The target was a DUF5615 domain-containing protein: MARLLADEQFPRHAVELLRTFGHDVLTIQEAGKAGISDDMVLDFATLENRAVLTINRRDFFKLHKIKPDHAGIIACKDDLVWNRLATNINTVIFPESTLTGKVFRVNRFSSTTA

Starting antibody Fv, numbered sequentially along each chain: VH: QVQLQESGPGLVKPSETLSLTCTVSGFLIIGHLLHWVRQAPGKGLEWLGVITPSGISAYNTPFTSRLTISVDTSKNQFSLKLSSVTAADTAVYYCARSKPRSFAHWGQGTLVTVSS VL: EIVLTQSPDFQSVTPKEKVTITCRASQSVSTNVHWYQQKPDQSPKLLIKHTSKLESGIPSRFSGSGSGTDFTLTINSLEAEDAATYYCQQKRGTHWTFGQGTKLEIK

This is the structural model for those sequences.
């Protein structure tokens, strides 16, 4: 079970699927933080001890270089197949004992068994 | 070398504001979580609060109405203001950096006494 | 609020013996417990992070274990310089908290 923070653009249906997998997912909207910058999203997630879930990969890669002491970044390609997206996130974080300071890239897979 | 150094008055009168500065070298504060922790004489460690590079702060519950932590990136410094102090606020005050959950780097500490 | 309760508060110990200090959290903190050593008139020094990960430069006689609510710091063969006060610390959610401390003295 991971503690995650979904940024504002992350698909809500994928959030609900991740919750059914047992993850503790908070969204920026639920935290009352809609409209804050990616810089503040990363800092808020770090204070909440949550890895960031984002489809806005480029900005968070840049932030990682500047501020490596975060609780994790899960940078996803936009994928309208919500079950595939949620399953792929689960696959990349499953082997990890901690997400702290790490960046994960989640791509679309046509070969993923679903 | 990473170093943190507390500075400020060692004596503060009751009801006034305790003000301390932490000067940092060996790293830029813009990239890190920065904290104040205190220790009353003969007592344990007490976390006061944290500030993030983007200016988001979180304070320990008893201090939410009295504590302000701020950052000055141009001087590579961050500060503490604790208002309406009493003798119970007499302590050694430490600044520290977390990474992100443990405190790997500490200042040497400065004793602040609240007395008339 | 998560309260960390250490045991014992104080222990008089003999060099070369094994010493165990416990930290109990009032709620599960998973593996988010860290241990510090503090000698008189000095700043705390990080020993172990994330329950069991030894900080660089810390002697291997120090080890940590536990999960959930129950955590242990172990000193396998105590040395005279290990006389100090030891603190556990947790971070879950937005707050950092410390245990009340365990003081070790050499007999």
């Amino acid at each position: 079970m991971a503690r995650l923070l979904a940024d504002e653009q992350f698909p809500r249906h994928a959030v609900e699927l991740l919750r059914t997998f047992g993850h503790d997912v908070l969204t920026i909207q639920e935290a009352g933080k809609a409209g804050i910058s990616d810089d503040m999203v990363l800092d808020f997630a770090t204070l909440e001890n949550r890895a960031v879930l984002t489809i806005n990969r480029r900005d968070f890669f840049k932030l990682h270089k500047i501020k490596p002491d975060h609780a994790g970044i899960i940078a996803c390609k936009d994928d309208l197949v919500w079950n595939r997206l949620a399953t792929n996130i689960n696959t990349v974080i499953f082997p990890e004992s901690t997400l702290t300071g790490k960046v994960f890239r989640v791509n679309r897979f046509s070969s993923t068994t679903a | 070398q990473v170093q943190l150094q507390e500075s400020g008055p060692g004596l503060v009168k009751p009801s006034e504001t305790l003000s301390l500065t932490c000067t940092v070298s060996g790293f830029l504060i813009i990239g890190h979580l920065l904290h104040w922790v205190r220790q009353a004489p003969g007592k344990g460690l007490e976390w006061l609060g944290v500030i993030t590079p983007s200016g988001i702060s979180a304070y320990n519950t008893p201090f939410t109405s009295r504590l302000t932590i701020s950052v000055d990136t141009s001087k590579n410094q961050f500060s503490l203001k604790l208002s309406s102090v009493t003798a119970a606020d007499t302590a050694v005050y430490y600044c520290a950096r977390s990474k992100p959950r443990s405190f790997a780097h500490w200042g040497q500490g400065t004793l602040v006494t609240v007395s008339s | 609020e998560i309260v960390l309760t250490q045991s014992p508060d104080f222990q008089s110990v003999t060099p070369k013996e094994k010493v165990t200090i416990t930290c109990r959290a009032s709620q599960s903190v998973s593996t988010n417990v860290h241990w510090y050593q503090q000698k008189p008139d000095q700043s705390p020094k990080l020993l172990i992070k994330h329950t069991s990960k030894l900080e660089s430069g810390i002697p291997s006689r120090f080890s940590g274990s536990g999960s959930g609510t129950d955590f242990t710091l172990t000193i396998n063969s105590l040395e005279a310089e290990d006389a100090a006060t030891y603190y556990c610390q947790q971070k879950r959610g937005t707050h950092w908290t410390f245990g009340q401390g365990t003081k070790l003295e050499i007999k």

All structures and binding effects described here were predicted by computation rather than measured.

## Trial 1: heavy 31 and 54

Heavy Gly31→Glu + Ser54→Glu changed a glycine that grazed target Ile66 and Lys67 and a serine that touched target Met40 and hydrogen-bonded to Asp43. In prediction, this mutant looked like a large step backward from the starting baseline. No reliable pose emerged. Repulsion between heavy Glu54 and target Asp43 was plausible, but neither edit was isolated.

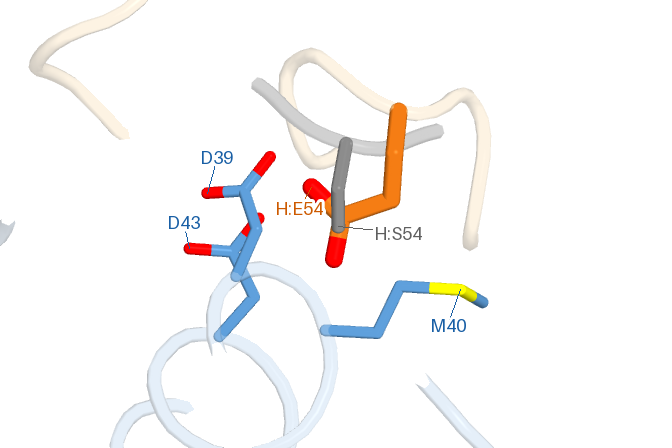
Heavy Ser54→Glu, overlaid on the earlier pose, with the old side chain gray, the new orange, and target Asp39, Met40 and Asp43 blue. These views use one predicted model apiece and draw its polar contacts as dashes; the discussion ignores those that don't recur across predictions.

## Trial 2: heavy 99

Heavy Lys99→Arg replaced a residue resting against target Asp69. With this edit present, the binder's predicted hold stayed about the same, and the baseline stood. Arginine only brushed Asp69, suggesting that close packing by this side chain mattered little.

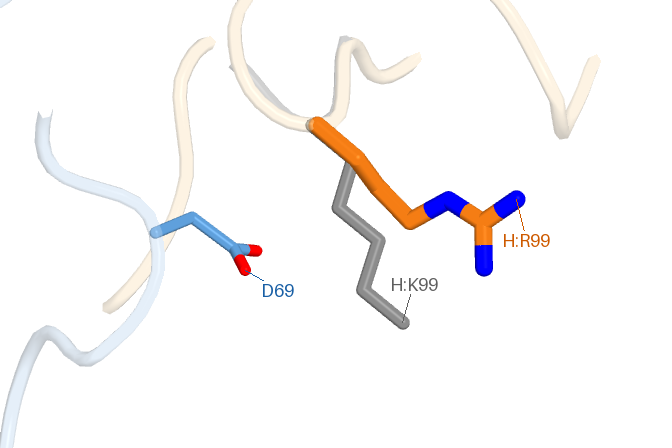
Heavy Lys99→Arg beside target Asp69.

## Trial 3: heavy 52 and 54

Heavy Thr52→Arg + Ser54→Phe replaced two hydrogen-bond partners of target Asp43. Put simply, the pair was predicted to make the binder stick far less tightly. The complex could not be modelled confidently; two bulky side chains may have crowded a site suited to small hydroxyl residues.

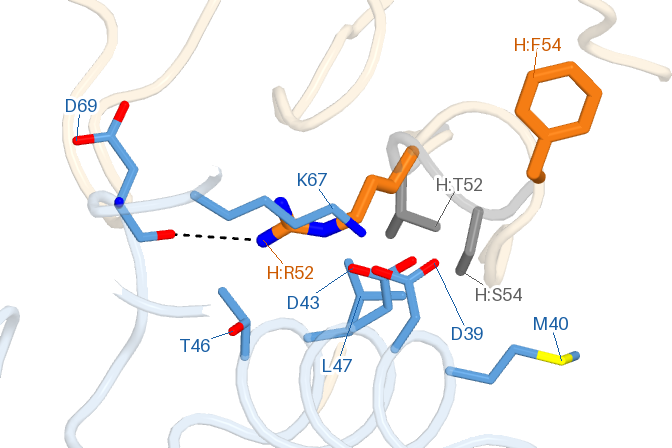
Heavy Thr52→Arg + Ser54→Phe near target Met40, Asp43 and Leu47.

## Trial 4: heavy 53 and 54, light 92

Heavy Pro53→Ser + heavy Ser54→Thr + light Arg92→His altered residues next to target Lys67, Asp43 and the like-charged Arg3, respectively. In this variant, computed binding was about as strong as in the baseline, which was retained. Heavy Thr54 reached target Asp39, and the light His92 backbone hydrogen-bonded to target Arg3 and Asn49. Lost packing, from heavy position 53 to target Lys67 and light Trp96 to target Leu47, possibly offset these additions.

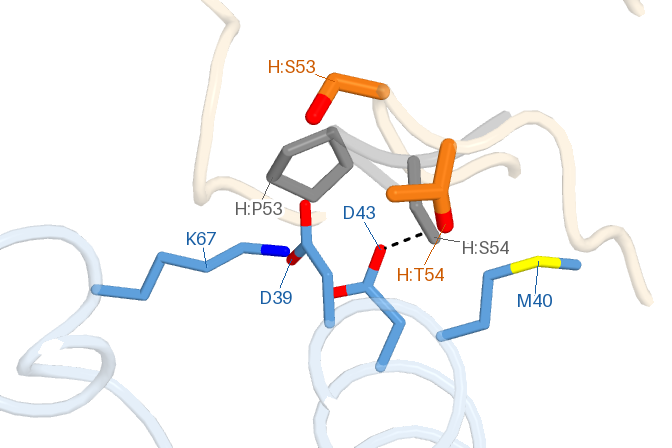
Heavy Pro53→Ser + Ser54→Thr with target Asp39, Met40, Asp43 and Lys67.

## Trial 5: heavy 100, light 32

Heavy Pro100→Thr + light Asn32→Ser changed a proline lying against target Thr100 and an asparagine skimming target Asn49. Compared with the baseline, predicted affinity was essentially unchanged, and the edits were dropped. The new threonine made marginal contact and the serine nothing lasting, suggesting that neither original residue contributed much.

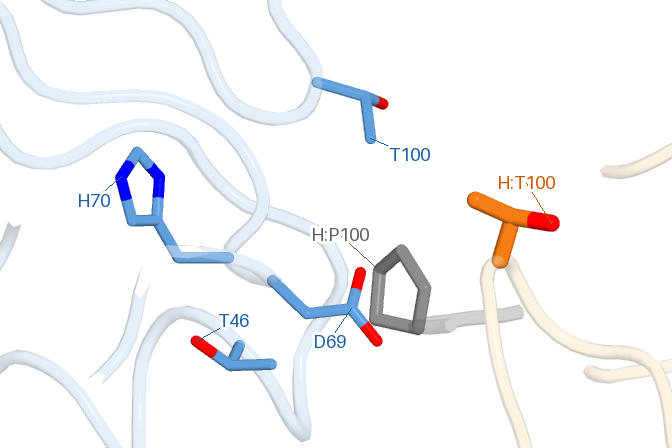
Heavy Pro100→Thr near target Asp69 and Thr100.

## Trial 6: heavy 54 and 100

Heavy Ser54→Thr + Pro100→Tyr revisited the partners of target Asp43 and Thr100. The modelled mutant looked like an improvement and became the baseline. Heavy Thr54 kept both hydrogen bonds to target Asp43 and added packing against it and Asp39. Heavy Tyr100 covered target Asp69 and Thr100, its backbone hydrogen-bonding to Asp69. These contacts probably outweighed packing lost by heavy Pro53 and light Trp96, although neither edit could be credited alone.

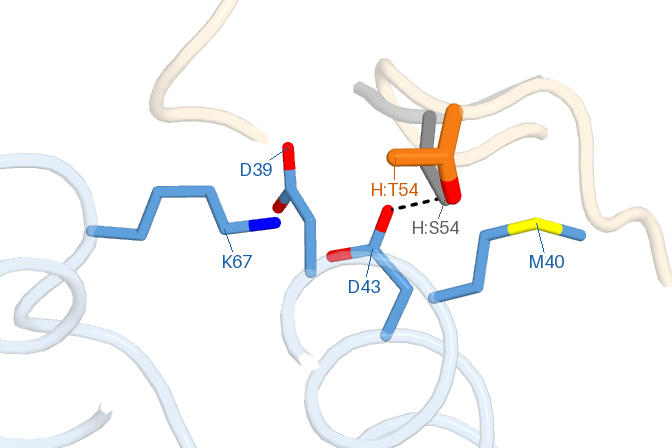
Heavy Ser54→Thr with target Asp39, Met40 and Asp43.

## Trial 7: heavy 52

Heavy Thr52→Arg removed a threonine that hydrogen-bonded to target Asp43 and nestled against it and Leu47. With arginine present, the binder's hold was expected to loosen sharply. Despite a salt bridge to target Asp43, arginine approached the positive Lys67 and left Leu47, while heavy Thr54 lost its backbone hydrogen bond. The site apparently needed a compact residue more than an opposite charge.

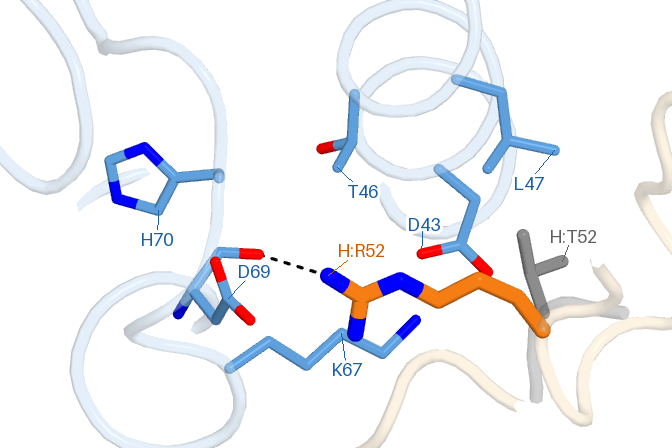
Heavy Thr52→Arg among target Asp43, Leu47, Lys67 and Asp69.

## Trial 8: heavy 100

Heavy Tyr100→Phe removed the hydroxyl from the ring contacting target Asp69 and Thr100. In short, the edit made the binder stick more tightly in prediction, and it was carried forward. Phenylalanine preserved those contacts and added target Pro68, suggesting that a nonpolar ring settled better against this loop.

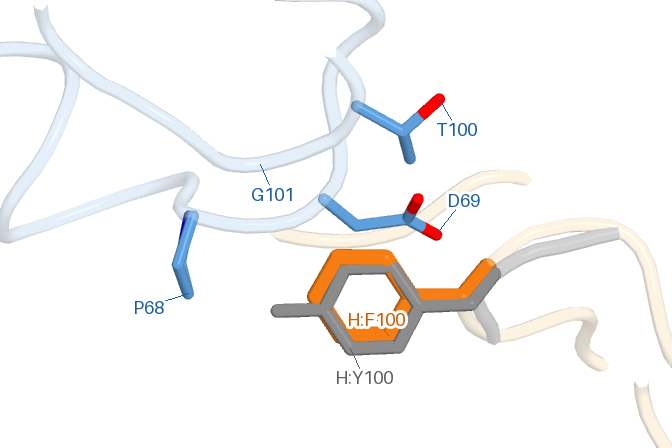
Heavy Tyr100→Phe with target Pro68, Asp69, Thr100 and Gly101.

## Trial 9: heavy 56

Heavy Ile56→Arg replaced a residue seated on target Met40, Phe44 and Leu47. In this variant, modelled binding was much weaker than in the baseline. Arginine lost Met40 and came close to target Lys33. Placing a charge on a hydrophobic patch, beside a like charge, was the likely cost.

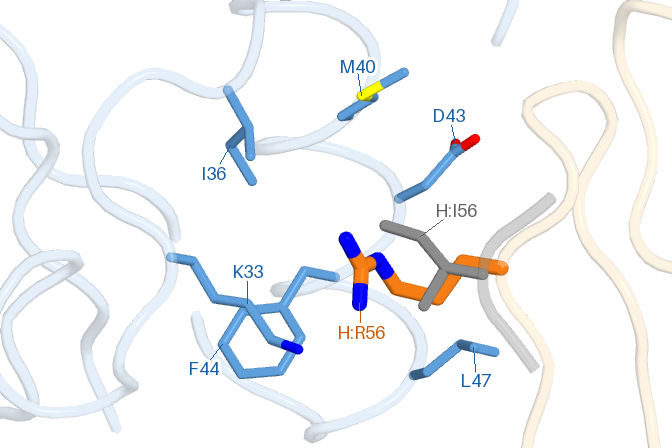
Heavy Ile56→Arg near target Lys33, Met40, Phe44 and Leu47.

## Trial 10: heavy 100, light 92 and 96

Heavy Phe100→Trp + light Arg92→Leu + light Trp96→Pro altered the ring on target Pro68, a backbone partner of target Asn49, and a residue grazing target Leu47. Relative to the baseline, the binder showed a large predicted loss of affinity. Heavy Trp100 traded target Pro68 for Gly101, light Leu92 kept the backbone bond, and light Pro96 made no persistent contact. These shifts hardly explained the loss; proline may have distorted light CDR3.

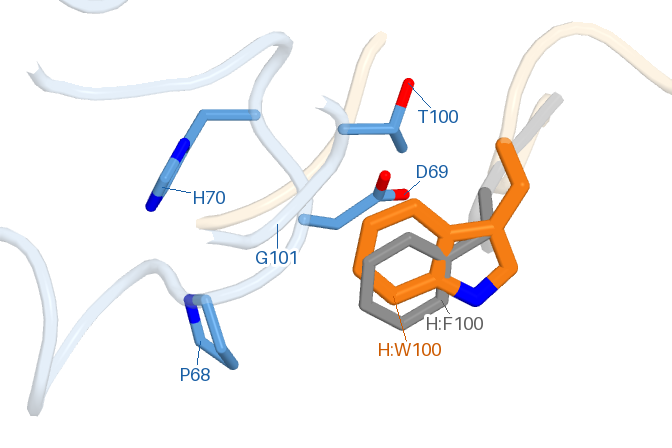
Heavy Phe100→Trp with target Pro68, Asp69, Thr100 and Gly101.

## Trial 11: heavy 33, 53 and 98

Heavy Leu33→Thr + Pro53→Tyr + Ser98→Arg changed a leucine packed against target Leu47 and residues brushing target Asp43 and Asp69. This mutant looked like a major setback in prediction. Heavy Arg98 formed a salt bridge with target Asp69, but heavy Thr33 scarcely reached target Leu47, heavy Thr54 lost its backbone bond, and heavy Phe100 left target Pro68. The ion pair seemingly could not compensate for the poorer fit.

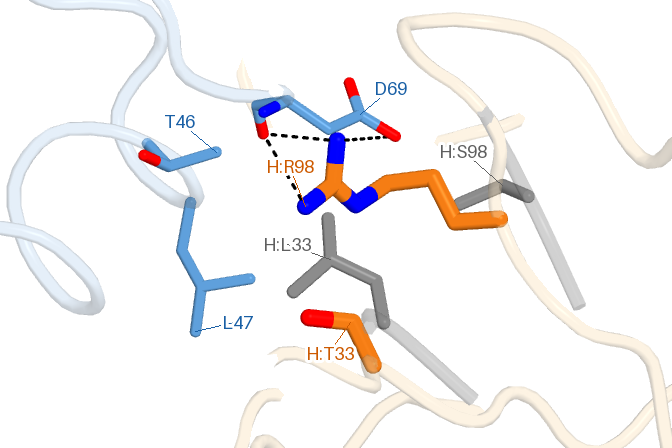
Heavy Leu33→Thr + Ser98→Arg near target Thr46, Leu47 and Asp69.

## Trial 12: heavy 58 and 101, light 92

Heavy Ala58→Asn + heavy Arg101→Tyr + light Arg92→His replaced, respectively, a marginal neighbor of target Leu47, a hydrogen-bond partner of target Asn49 and Thr100, and a backbone partner of Asn49. With these edits present, the predicted hold tightened, and all three entered the baseline. Heavy Tyr101 hydrogen-bonded to the target Thr46 backbone and lay against Thr46, Asn49, Ala71 and Thr100; the other two positions kept their contacts. Heavy Phe100 and light Lys91 also gained contacts. Broader packing plausibly helped, but no edit was isolated.

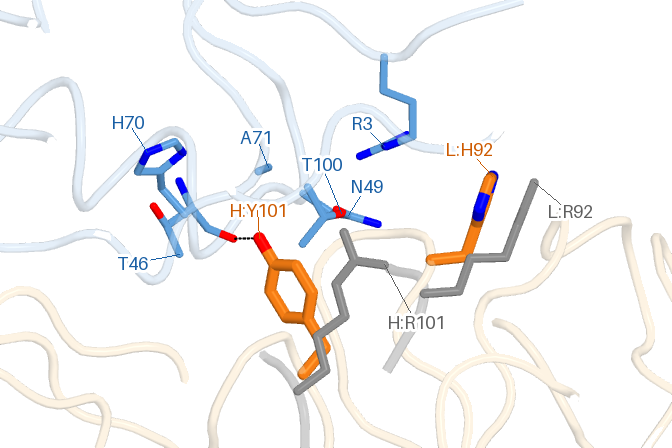
Heavy Arg101→Tyr + light Arg92→His with target Arg3, Thr46, Asn49, Ala71 and Thr100.

## Trial 13: heavy 53

Heavy Pro53→Tyr enlarged a residue that only skimmed target Asp43. Put simply, the binder was predicted to stick much as before, and proline was retained. Tyrosine hydrogen-bonded to target Asp39, but heavy Thr54, Phe100 and Tyr101 each lost some packing, perhaps cancelling the benefit.

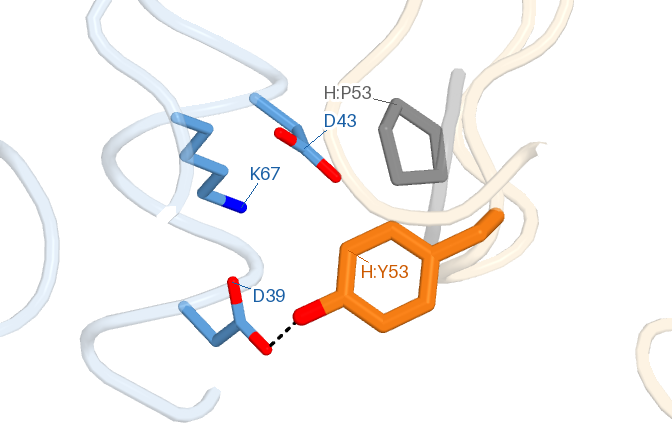
Heavy Pro53→Tyr near target Asp39, Asp43 and Lys67.

## Trial 14: heavy 33, light 92

Heavy Leu33→Tyr + light His92→Tyr changed partners of target Leu47 and Asn49. In this variant, computed binding roughly matched the baseline, which stood. Both contacts survived, while heavy Tyr33 added a hydrogen bond to target Asp43 and light Tyr92 engaged target Arg3. The contacts did not explain why no gain followed.

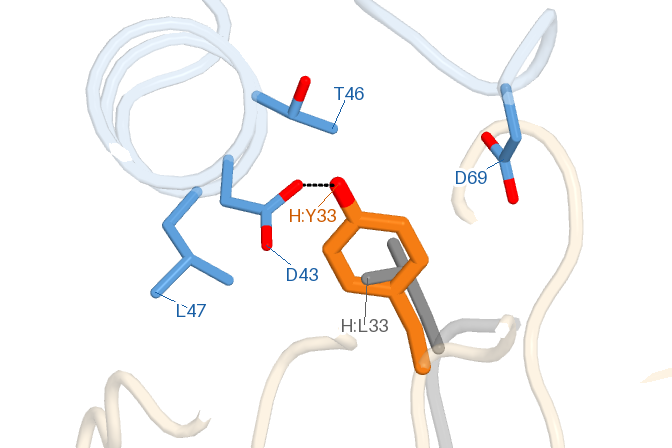
Heavy Leu33→Tyr with target Asp43, Thr46, Leu47 and Asp69.

## Trial 15: heavy 52 and 101

Heavy Thr52→Arg + Tyr101→Thr replaced the threonine bonded to target Asp43 and the ring spanning target Thr46, Asn49, Ala71 and Thr100. Compared with the baseline, the binder showed a steep loss of predicted affinity. No dependable pose was obtained. The arginine might have sufficed, as in trial 7, leaving the cost of removing tyrosine unknown.

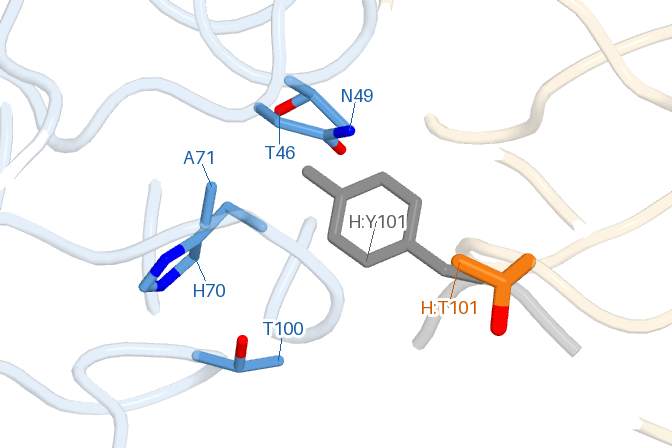
Heavy Tyr101→Thr near target Thr46, Asn49, Ala71 and Thr100.

## Resulting design and target preferences

The trial 12 design was the overall best, predicted to bind far better than the start. It carried heavy Ser54→Thr + Ala58→Asn + Pro100→Phe + Arg101→Tyr, with light Arg92→His.

Final sequence: VH: QVQLQESGPGLVKPSETLSLTCTVSGFLIIGHLLHWVRQAPGKGLEWLGVITPTGISNYNTPFTSRLTISVDTSKNQFSLKLSSVTAADTAVYYCARSKFYSFAHWGQGTLVTVSS VL: EIVLTQSPDFQSVTPKEKVTITCRASQSVSTNVHWYQQKPDQSPKLLIKHTSKLESGIPSRFSGSGSGTDFTLTINSLEAEDAATYYCQQKHGTHWTFGQGTKLEIK

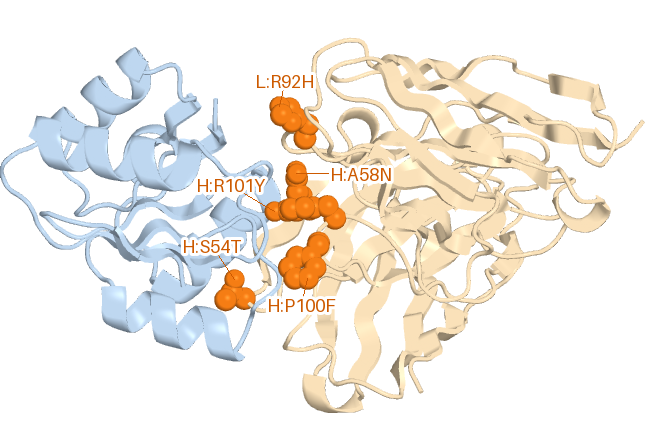
The final complex, with the target pale blue, the binder pale orange, and side chains differing from the start as orange spheres.

Against the target helix, the predictions favored small hydroxyl residues at heavy 52 and 54 to hydrogen-bond with target Asp43, and hydrophobic side chains at heavy 33, 50 and 56 around target Leu47, the last also covering Met40 and Phe44. Against the neighboring loops, they favored aromatic rings: phenylalanine over tyrosine at heavy 100 and, as part of a combined change, tyrosine at heavy 101. Light Lys91, His92 and Thr94 held target Leu47 to Asn49, largely through hydrogen bonds involving backbone atoms.

The predictions disfavored arginine at heavy 52 or 56 and, less certainly because they came with other edits, glutamate or phenylalanine at heavy 54 and proline at light 96. Although this target surface was rich in acidic residues, closely fitting neutral side chains fared better than added salt bridges.